# Fitting a minibinder to a basic surface of the ribonuclease P protein component

This site on the ribonuclease P protein component from Alphaproteobacteria poses a mixed chemical problem. Lysines and arginines crowd around exposed aromatic and aliphatic side chains, so a binder has to accommodate positive charge and nonpolar surface at once, and every polar group it buries gives up contact with water.

Target sequence: MSKVKKLVGRLKKRSEFINVTANGKKWVTHGFILVANAQREKSKPDLEYLPRVGFTATKKIGNSVVRNKAKRILRAISQEVLTSSNTPAWDYVIIARKTLTTSNYEDLKKDFRWAIKKLEAKIV

Starting minibinder sequence: MTPEDKEIIAEIVEDLFDNFENGNYTLSSEEDEQFLKDFFSSLENEARKQKFEAYMKAFKSGTEDSALDFMLFLFAFVIDYFDVDD

Computed backbone of the complex, before any changes:
Amino acid sequence: MSKVKKLVGRLKKRSEFINVTANGKKWVTHGFILVANAQREKSKPDLEYLPRVGFTATKKIGNSVVRNKAKRILRAISQEVLTSSNTPAWDYVIIARKTLTTSNYEDLKKDFRWAIKKLEAKIV
Amino acid sequence: MTPEDKEIIAEIVEDLFDNFENGNYTLSSEEDEQFLKDFFSSLENEARKQKFEAYMKAFKSGTEDSALDFMLFLFAFVIDYFDVDD
């Protein structure tokens, strides 16, 4: 029996990052800040039903090796969480926090799922 | 706006995130606050000026939520100086 797997798109333009970070609803977790926006740039009809995700980090979380590792962790958890059929097809920006590098991977996934639930309550 | 101005704002944003990590919901200095006020007062975009004033006023309440809102407003303004995923 094959598993149905939802694709996760990527935010590719800085204007998309700006739109989400400026207009989105926010939830802070121990390891990251999740920002989501249900309103997004018009896209092809077949892409309107995919969640899209972008990652960023401030320079104070560490050097480029640390920042790239943090973004890789966030990419991995987002692929696991956002491929669920229950996740909203929104634009997401995930901002790594300093504590991400010391956070347990399974806890990060639980926090991400919780953050999405909290954002659903904020986005009517 | 100059690239120098954007660099200064980006550093203020970095400090705000660092302060936020430490539970400190304030700017690092009065000089930073004054720079932001002067910078945004000089802009031609009235809607952006009004947003800045509203966010700064709320930020002065010292709450986590208002600090997050202020941080993300400034972050979006200078996002091109941050390490975004390509």
């Amino acid at each position: 029996m094959s598993k149905v797997k939802k694709l996760v798109g990527r935010l590719k333009k800085r204007s998309e990052f700006i739109n989400v970070t400026a207009n989105g609803k926010k939830w802070v977790t121990h390891g990251f800040i999740l920002v989501a926006n249900a309103q997004r740039e018009k896209s092809k009809p077949d892409l309107e039903y995919l969640p899209r995700v972008g990652f960023t980090a401030t320079k104070k979380i560490g050097n480029s090796v640390v920042r790239n590792k943090a973004k890789r962790i966030l990419r991995a958890i987002s692929q696991e969480v956002l491929t669920s059929s229950n996740t909203p097809a929104w634009d997401y920006v995930i901002i790594a926090r300093k504590t991400l590098t010391t956070s347990n991977y399974e806890d990060l996934k639980k926090d991400f799922r919780w953050a999405i639930k909290k954002l659903e309550a904020k986005i009517v | 706006m100059t690239p120098e101005d954007k660099e200064i704002i980006a550093e203020i944003v970095e400090d705000l995130f660092d302060n936020f990590e430490n539970g400190n919901y304030t700017l690092s200095s009065e000089e930073d606050e004054q720079f932001l006020k002067d910078f945004f007062s000089s802009l031609e975009n009235e809607a952006r000026k009004q947003k800045f004033e509203a966010y700064m006023k709320a930020f002065k309440s010292g709450t986590e939520d208002s600090a997050l809102d202020f941080m993300l407003f400034l972050f979006a303004f200078v996002i091109d100086y941050f390490d975004v995923d390509d």

All structures and binding effects here are computed estimates, and none has been tested by experiment.

The 86-residue binder starts with helix 1 against target Thr58, Lys59, Lys60, Arg97 and Lys98. Helix 4 runs from target Lys26 toward Phe17 and Arg14, and the C-terminal loop reaches target Phe55 and nearby basic residues. Substitutions always refer to the binder, and each mutant is built on and compared with the reference, the best design so far.

## p.Phe75Leu/p.Asp85Glu/p.Asp86Gln

Swapped into the reference, p.Phe75Leu/p.Asp85Glu/p.Asp86Gln impairs predicted binding. In helix 4, binder Phe75 rests on target Thr21 and Thr56, whereas leucine only grazes target Ile95. In the loop, Glu85 keeps the backbone hydrogen bond to target Phe55 but lacks the salt bridges to Arg10 and Arg75, and binder Gln86 adds only glancing contacts. Lost packing and lost charge pairing may both contribute.

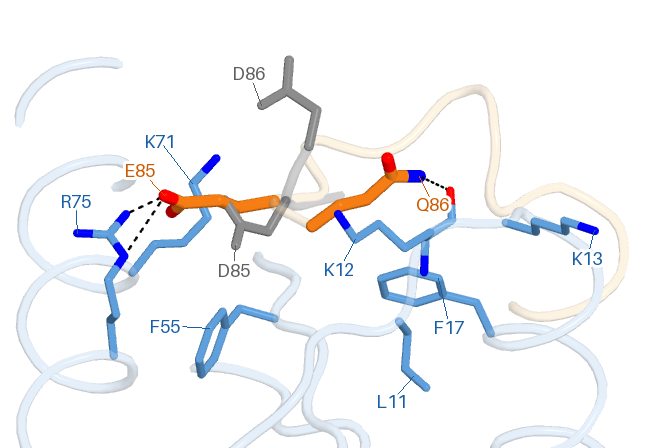
Binder p.Asp85Glu/p.Asp86Gln near target Lys12, Phe55 and Arg75, with old side chains gray, new ones orange and target residues blue. Throughout, dashed lines are the polar contacts of just the one model drawn; the description keeps to bonds found in a majority of the models.

## p.Phe17Trp/p.Asp80Ala/p.Asp83Met

Once p.Phe17Trp/p.Asp80Ala/p.Asp83Met is made, the modeled interaction is severely undermined. In the reference, binder Phe17 meets target Thr58, binder Asp80 meets target Arg14, and binder Asp83 pairs with target Arg67 and Lys71. The mutant cannot be placed reliably, so the effects of a larger ring and two missing acids remain unresolved.

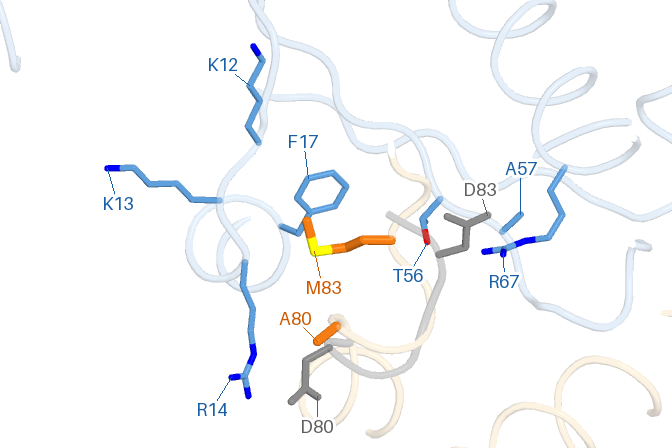
Binder p.Asp80Ala/p.Asp83Met with target Arg14, Phe17, Thr56 and Arg67.

## p.Glu14Ala/p.Glu21Lys

Here p.Glu14Ala/p.Glu21Lys sharply lowers predicted binding. In helix 1 of the reference, Glu14 hydrogen-bonds to the backbone of target Lys59 and Lys60, while binder Glu21 forms a salt bridge with target Arg97. No dependable pose emerges, but alanine cannot make those side-chain bonds, and lysine would plausibly be repelled by the arginine.

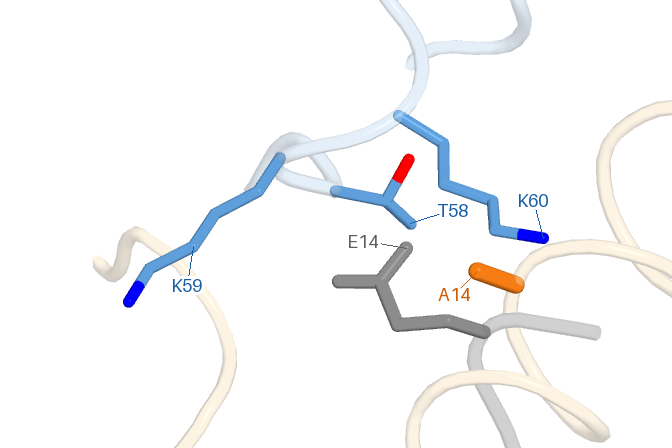
Binder p.Glu14Ala beside target Thr58, Lys59 and Lys60.

## p.Phe17Leu/p.Glu21Arg/p.Leu72Ala

Introduced into the reference, p.Phe17Leu/p.Glu21Arg/p.Leu72Ala greatly impairs computed binding. The substitutions shrink the side chains that meet target Thr58 and Lys26 and again put a cation opposite target Arg97. The bound arrangement is uncertain, and charge reversal at binder position 21 is a recurring suspect that has not been isolated.

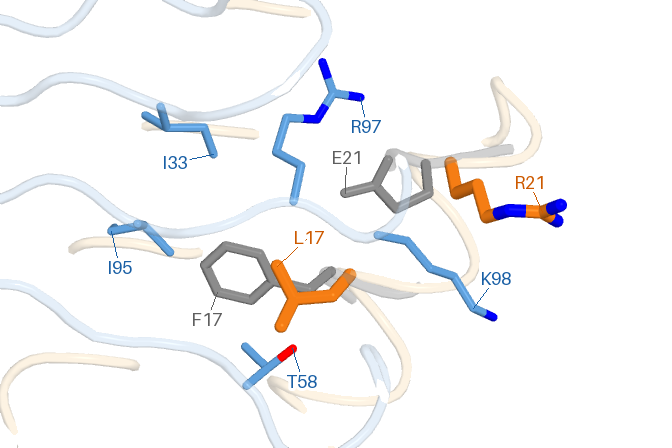
Binder p.Phe17Leu/p.Glu21Arg, laid onto the reference pose, with target Thr58, Ile95, Arg97 and Lys98.

## p.Glu21Asp/p.Leu72Ala/p.Val84Ile

With p.Glu21Asp/p.Leu72Ala/p.Val84Ile in place, the predicted interaction weakens. Binder Asp21 retains the salt bridge to target Arg97 but loses glutamate's packing against Arg97 and Lys98. Binder Ala72 and Ile84 still touch target Lys26 and Phe17, respectively. The shorter side chains at 21 and 72 probably cover less surface, even though charge is conserved.

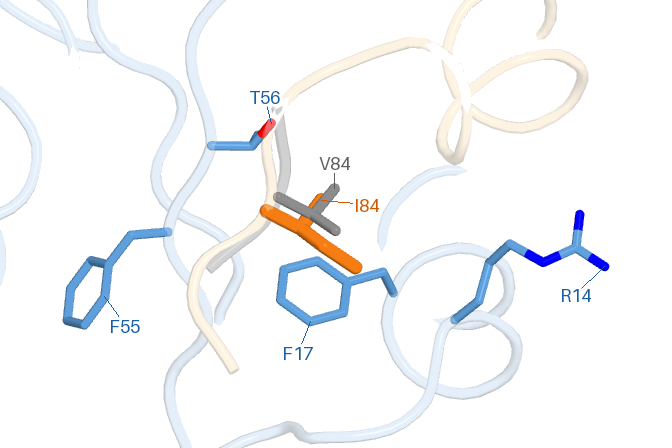
Binder p.Val84Ile among target Arg14, Phe17, Phe55 and Thr56.

## p.Glu14Asp/p.Ile79Ala/p.Asp85Glu

Here p.Glu14Asp/p.Ile79Ala/p.Asp85Glu lowers expected binding. Both exchanged acids keep their polar contacts, including this time the bridges from binder Glu85 to target Arg10 and Arg75, although binder Asp14 leaves target Thr58. The likelier cost lies in helix 4, where Ile79 covers target Phe17 and Ile18 and alanine scarcely reaches the surface.

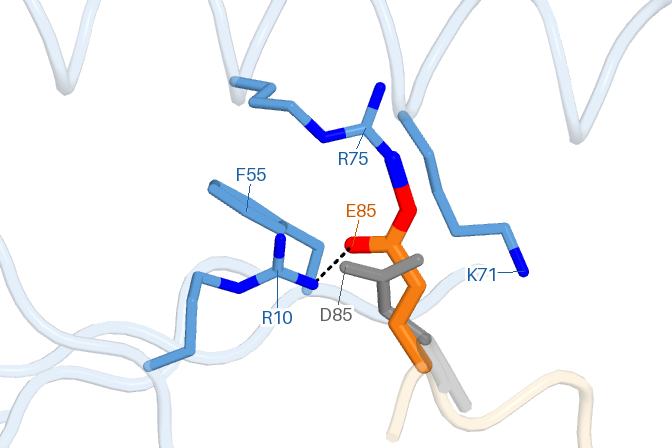
Binder p.Asp85Glu with target Arg10, Phe55, Lys71 and Arg75.

## p.Asp80Pro/p.Phe82Met

Placed in the reference, p.Asp80Pro/p.Phe82Met impairs modeled binding. Binder Asp80 and Phe82 lie against target Arg14 and Thr58, respectively, and neither replacement holds a lasting contact. Proline, which lacks a backbone amide hydrogen, may also distort the end of helix 4.

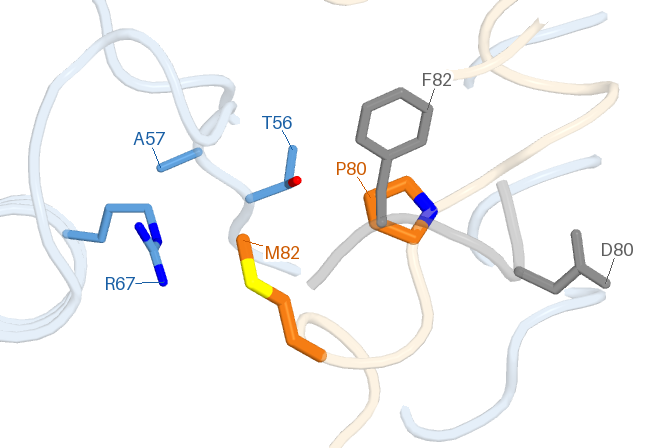
Binder p.Asp80Pro/p.Phe82Met near target Thr56, Ala57 and Arg67, with the old binder laid onto the new pose.

## p.Ala76His/p.Val84Ile

Once p.Ala76His/p.Val84Ile is made, the computed interaction is undermined. Ala76 in binder helix 4 sits against target Thr21 and Ala22; histidine meets Ile18 and Ala22 instead, and binder Leu68 loses target Val28. Binder Ile84 keeps valine's contact with target Phe17, so the added bulk at 76 may be nudging the helix.

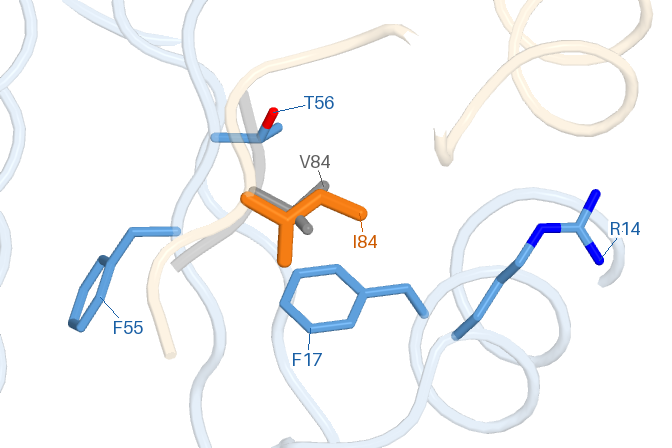
Binder p.Val84Ile beside target Phe17, Phe55 and Thr56.

## p.Phe17Trp/p.Ala76Leu

Here p.Phe17Trp/p.Ala76Leu lowers predicted binding steeply. Binder Trp17 keeps target Thr58 and adds Ile33 and Ile95. Binder Leu76, like histidine, trades target Thr21 for Ile18, and binder Leu68 again leaves target Val28. The contacts alone do not explain so large a decline, though two enlarged side chains could disturb how the helices seat.

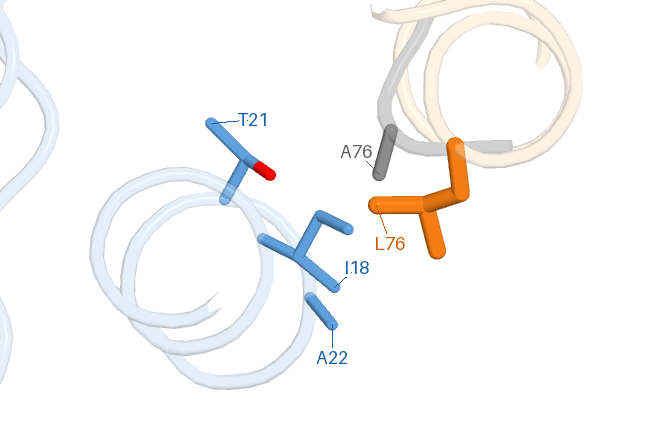
Binder p.Ala76Leu with target Ile18, Thr21 and Ala22.

## p.Phe75Trp/p.Phe82Leu

Swapped into the reference, p.Phe75Trp/p.Phe82Leu reduces expected binding. Binder Trp75 retains target Thr56 but not Thr21, and binder Leu82 fails to hold target Thr58. Binder Ile79 also loses target Ile18, and binder Asp83 its hydrogen bond to target Thr56, suggesting that the poorer fit spreads beyond the substituted sites.

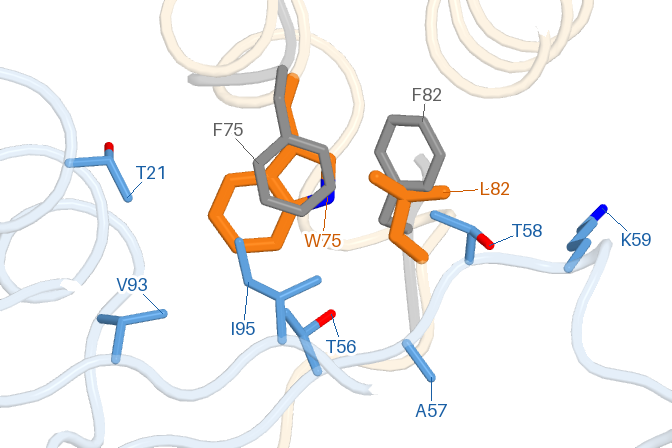
Binder p.Phe75Trp/p.Phe82Leu with target Thr21, Thr56, Thr58 and Ile95.

## p.Phe75Met/p.Tyr81Thr/p.Asp83Lys

Once p.Phe75Met/p.Tyr81Thr/p.Asp83Lys is made, the predicted interaction is greatly strengthened. The flexible binder Met75 fits against target Thr21 and Ile95, while binder Thr81 gives up only a faint contact with target Lys59. In the loop, Lys83 abandons aspartate's salt bridges to target Arg67 and Lys71 and lies on target Phe17, presumably through its aliphatic stem.

Binder Phe82 gains a backbone-to-backbone hydrogen bond with target Ala57, binder Phe77 a backbone hydrogen bond to target Arg14, and binder Leu72 contact with target Val35, while binder positions 68, 84 and 85 shed some packing. A resettled helix end and loop may outweigh the lost bridges, but no single substitution can be credited. This mutant becomes the reference.

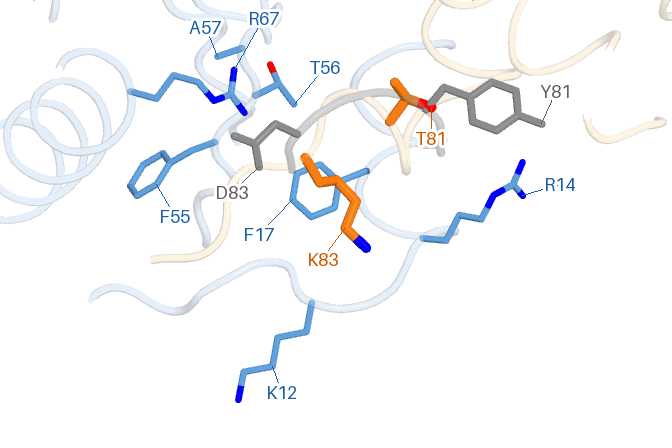
Binder p.Tyr81Thr/p.Asp83Lys with target Arg14, Phe17, Ala57 and Arg67.

## p.Asp65Asn/p.Leu68Glu

Here p.Asp65Asn/p.Leu68Glu drastically lowers computed binding. In helix 4 of the reference, Asp65 pairs with target Lys26, and binder Leu68 covers target Lys26 and Ile33. The mutant has no trustworthy pose. Neutralizing the lysine's partner and bringing a carboxylate toward isoleucine are both plausible penalties.

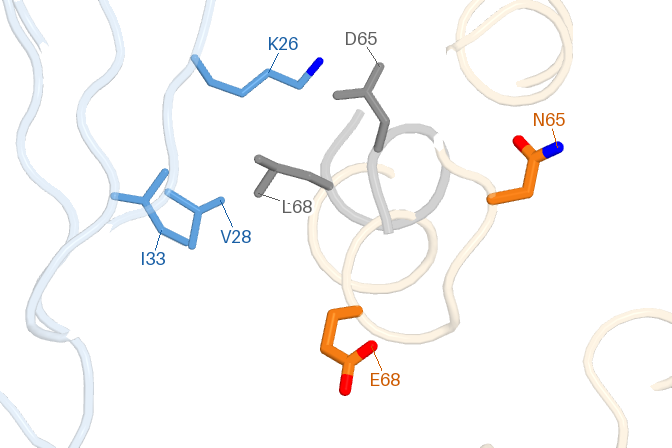
Binder p.Asp65Asn/p.Leu68Glu, laid onto the reference pose, with target Lys26, Val28 and Ile33.

## p.Glu14Asp/p.Lys83Ile

Introduced into the reference, p.Glu14Asp/p.Lys83Ile boosts predicted binding. Binder Asp14 keeps the hydrogen bond to the backbone of target Lys59 and exchanges packing on Thr58 for Lys60. Binder Ile83 stays on target Phe17, where a wholly nonpolar side chain may suit the ring better than lysine does. Both substitutions are carried forward, their separate contributions unknown.

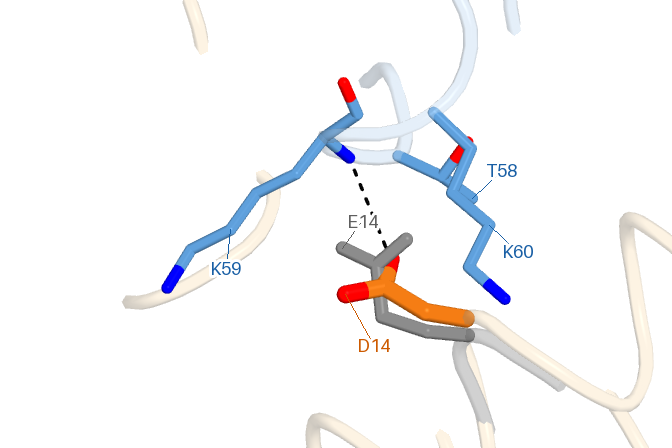
Binder p.Glu14Asp beside target Thr58, Lys59 and Lys60.

## p.Asp18Glu/p.Phe82Gln/p.Ile83Asp

With p.Asp18Glu/p.Phe82Gln/p.Ile83Asp in place, the modeled interaction is much weaker. Binder Glu18 bridges to target Lys60 instead of Lys98, and binder Gln82 only skims target Thr56 to Thr58. Binder Asp83 regains target Arg67 and Lys71 and takes over the backbone bond to Ala57, but leaves target Phe17. Binder Val84 loses the backbone bond it has in the reference with target Phe55, and binder Asp14 its bond to target Lys59. The restored salt bridges apparently cannot repay these losses.

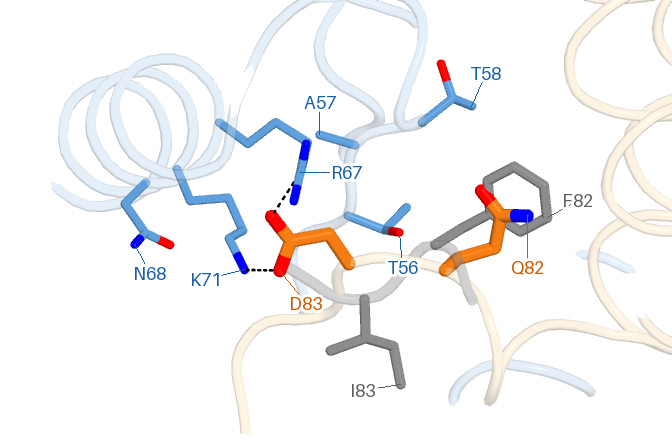
Binder p.Phe82Gln/p.Ile83Asp with target Ala57, Thr58, Arg67 and Lys71, the old binder laid onto the new pose.

## p.Asp69Tyr/p.Val84Thr

Here p.Asp69Tyr/p.Val84Thr sharply lowers expected binding. Binder Tyr69 touches target Lys26 but cannot replace aspartate's salt bridge. Binder Val84 nestles among target Phe55, Thr56, Ala57 and Lys71, whereas threonine keeps only Thr56 and loses the backbone bond to Phe55. Its hydroxyl may be poorly suited to a place that accepts a methyl group, though either substitution could dominate.

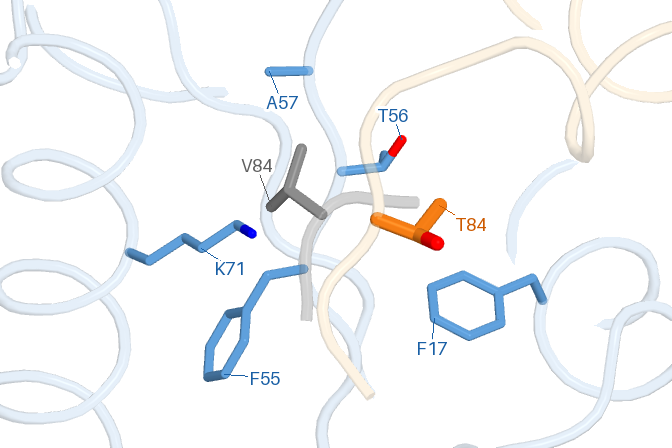
Binder p.Val84Thr among target Phe55, Thr56, Ala57 and Lys71.

## p.Asp14Glu/p.Val84Ile

Swapped into the reference, p.Asp14Glu/p.Val84Ile does not appreciably alter predicted binding. Binder Ile84 reproduces valine's contacts, and binder Glu14 bonds to the backbone of target Lys59 and Lys60. A new salt bridge from binder Glu11 to target Lys59 brings no evident net gain. Both conservative exchanges appear tolerated, and the reference stays unchanged.

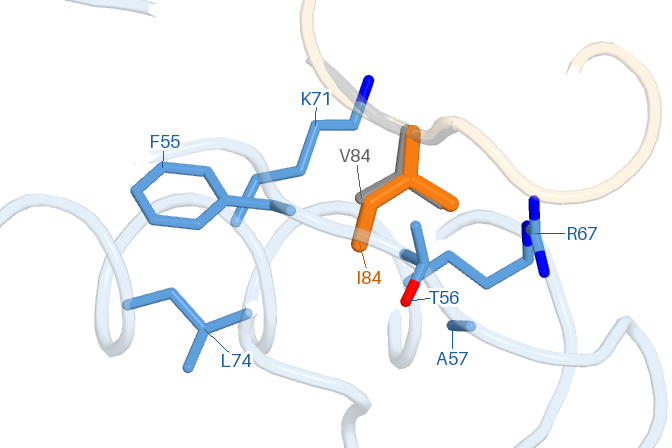
Binder p.Val84Ile with target Phe55, Thr56, Ala57 and Lys71.

## p.Asp14Glu/p.Phe82Met/p.Ile83Asp

Once p.Asp14Glu/p.Phe82Met/p.Ile83Asp is made, the computed interaction is severely undermined. Binder Glu14 still bonds to the target backbone, and binder Met82 still meets target Thr58, but the bond to target Ala57 passes to binder Asp83, again paired with target Arg67 and Lys71. Binder Val84 moves from target Phe55 and Thr56 to Phe17. The repeated pattern suggests that aspartate draws the loop into a less favorable alignment, although both mutants showing it also replace binder Phe82.

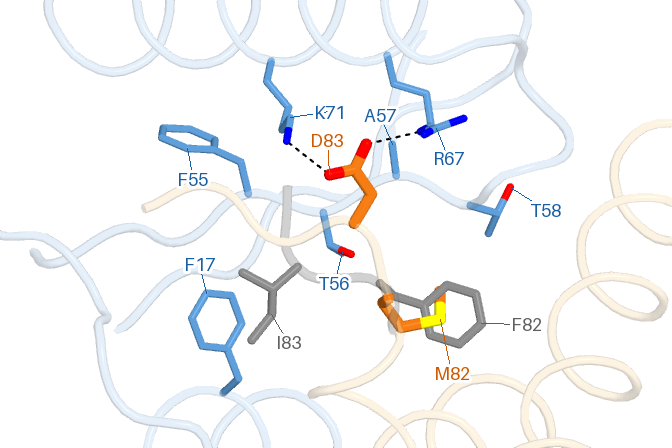
Binder p.Phe82Met/p.Ile83Asp with target Phe17, Phe55, Ala57, Arg67 and Lys71.

## p.Leu68Val/p.Ala76Ser

Here p.Leu68Val/p.Ala76Ser raises predicted binding. Binder Val68 keeps target Lys26 and Ile33, and binder Ser76 settles on target Ala22, which alanine only brushes in the reference. Binder Asp65 picks up a backbone hydrogen bond and renews its salt bridge with target Lys26, and binder Glu21 regains target Lys98. Compact side chains may let helix 4 seat more closely. Both substitutions are kept.

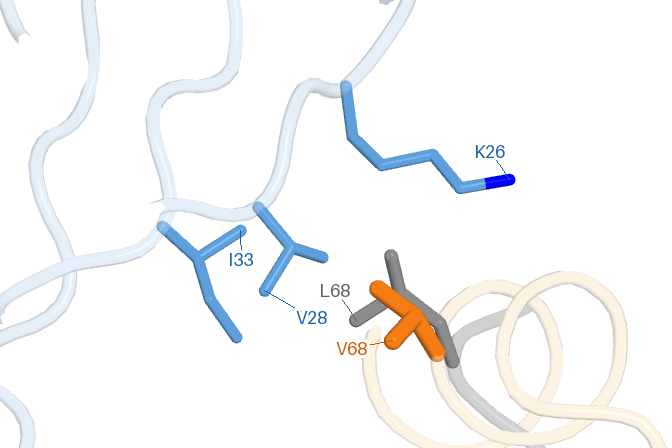
Binder p.Leu68Val beside target Lys26, Val28 and Ile33.

## The resulting design

This last mutant is the best overall and is predicted to bind far better than the starting design. It carries p.Glu14Asp/p.Leu68Val/p.Phe75Met/p.Ala76Ser/p.Tyr81Thr/p.Asp83Ile.

Final sequence: MTPEDKEIIAEIVDDLFDNFENGNYTLSSEEDEQFLKDFFSSLENEARKQKFEAYMKAFKSGTEDSAVDFMLFLMSFVIDTFIVDD

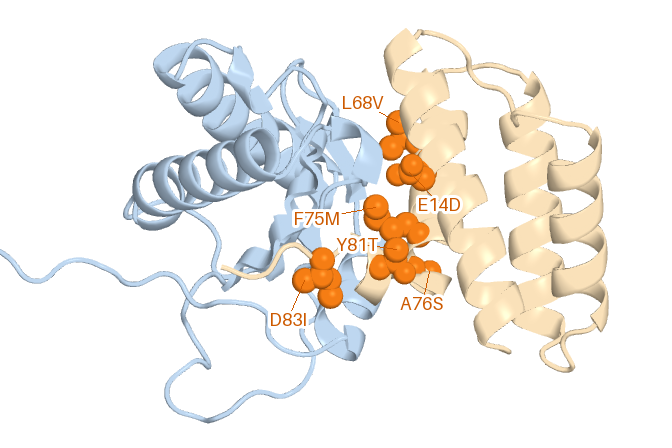
The whole final complex, with the target pale blue, the binder pale orange and side chains that differ from the start as orange spheres.

## What this target wants from a binder

Because every mutant combines substitutions, preferences at single positions are inferences. The predictions favor acids along binder helix 1: aspartate or glutamate at 14 for the backbone of target Lys59, and Asp15, Asp18 and Glu21 for target Lys60, Lys98 and Arg97, respectively. In helix 4, they favor Asp65 and Asp69 around target Lys26.

Further packing comes from binder Val68 and Leu72 on target Ile33 and Val35, binder Met75 on target Ile95, a small residue at 76 against target Ala22, and binder Ile79 over target Phe17 and Ile18. At the C-terminal end, the models prefer binder Phe82 bonded to the backbone of target Ala57, isoleucine at 83 on target Phe17, and valine or isoleucine at 84 bonded to the backbone of target Phe55.

The predictions disfavor designs with a cation at binder position 21, an acid at 68, bulk at 76, tryptophan at 17 or 75, alanine at 14 or 79, proline at 80, threonine at 84, or any tested replacement of Phe82. Basic as the target is, they also favor nonpolar packing and backbone pairing in the loop over the salt bridges that an aspartate at 83 offers.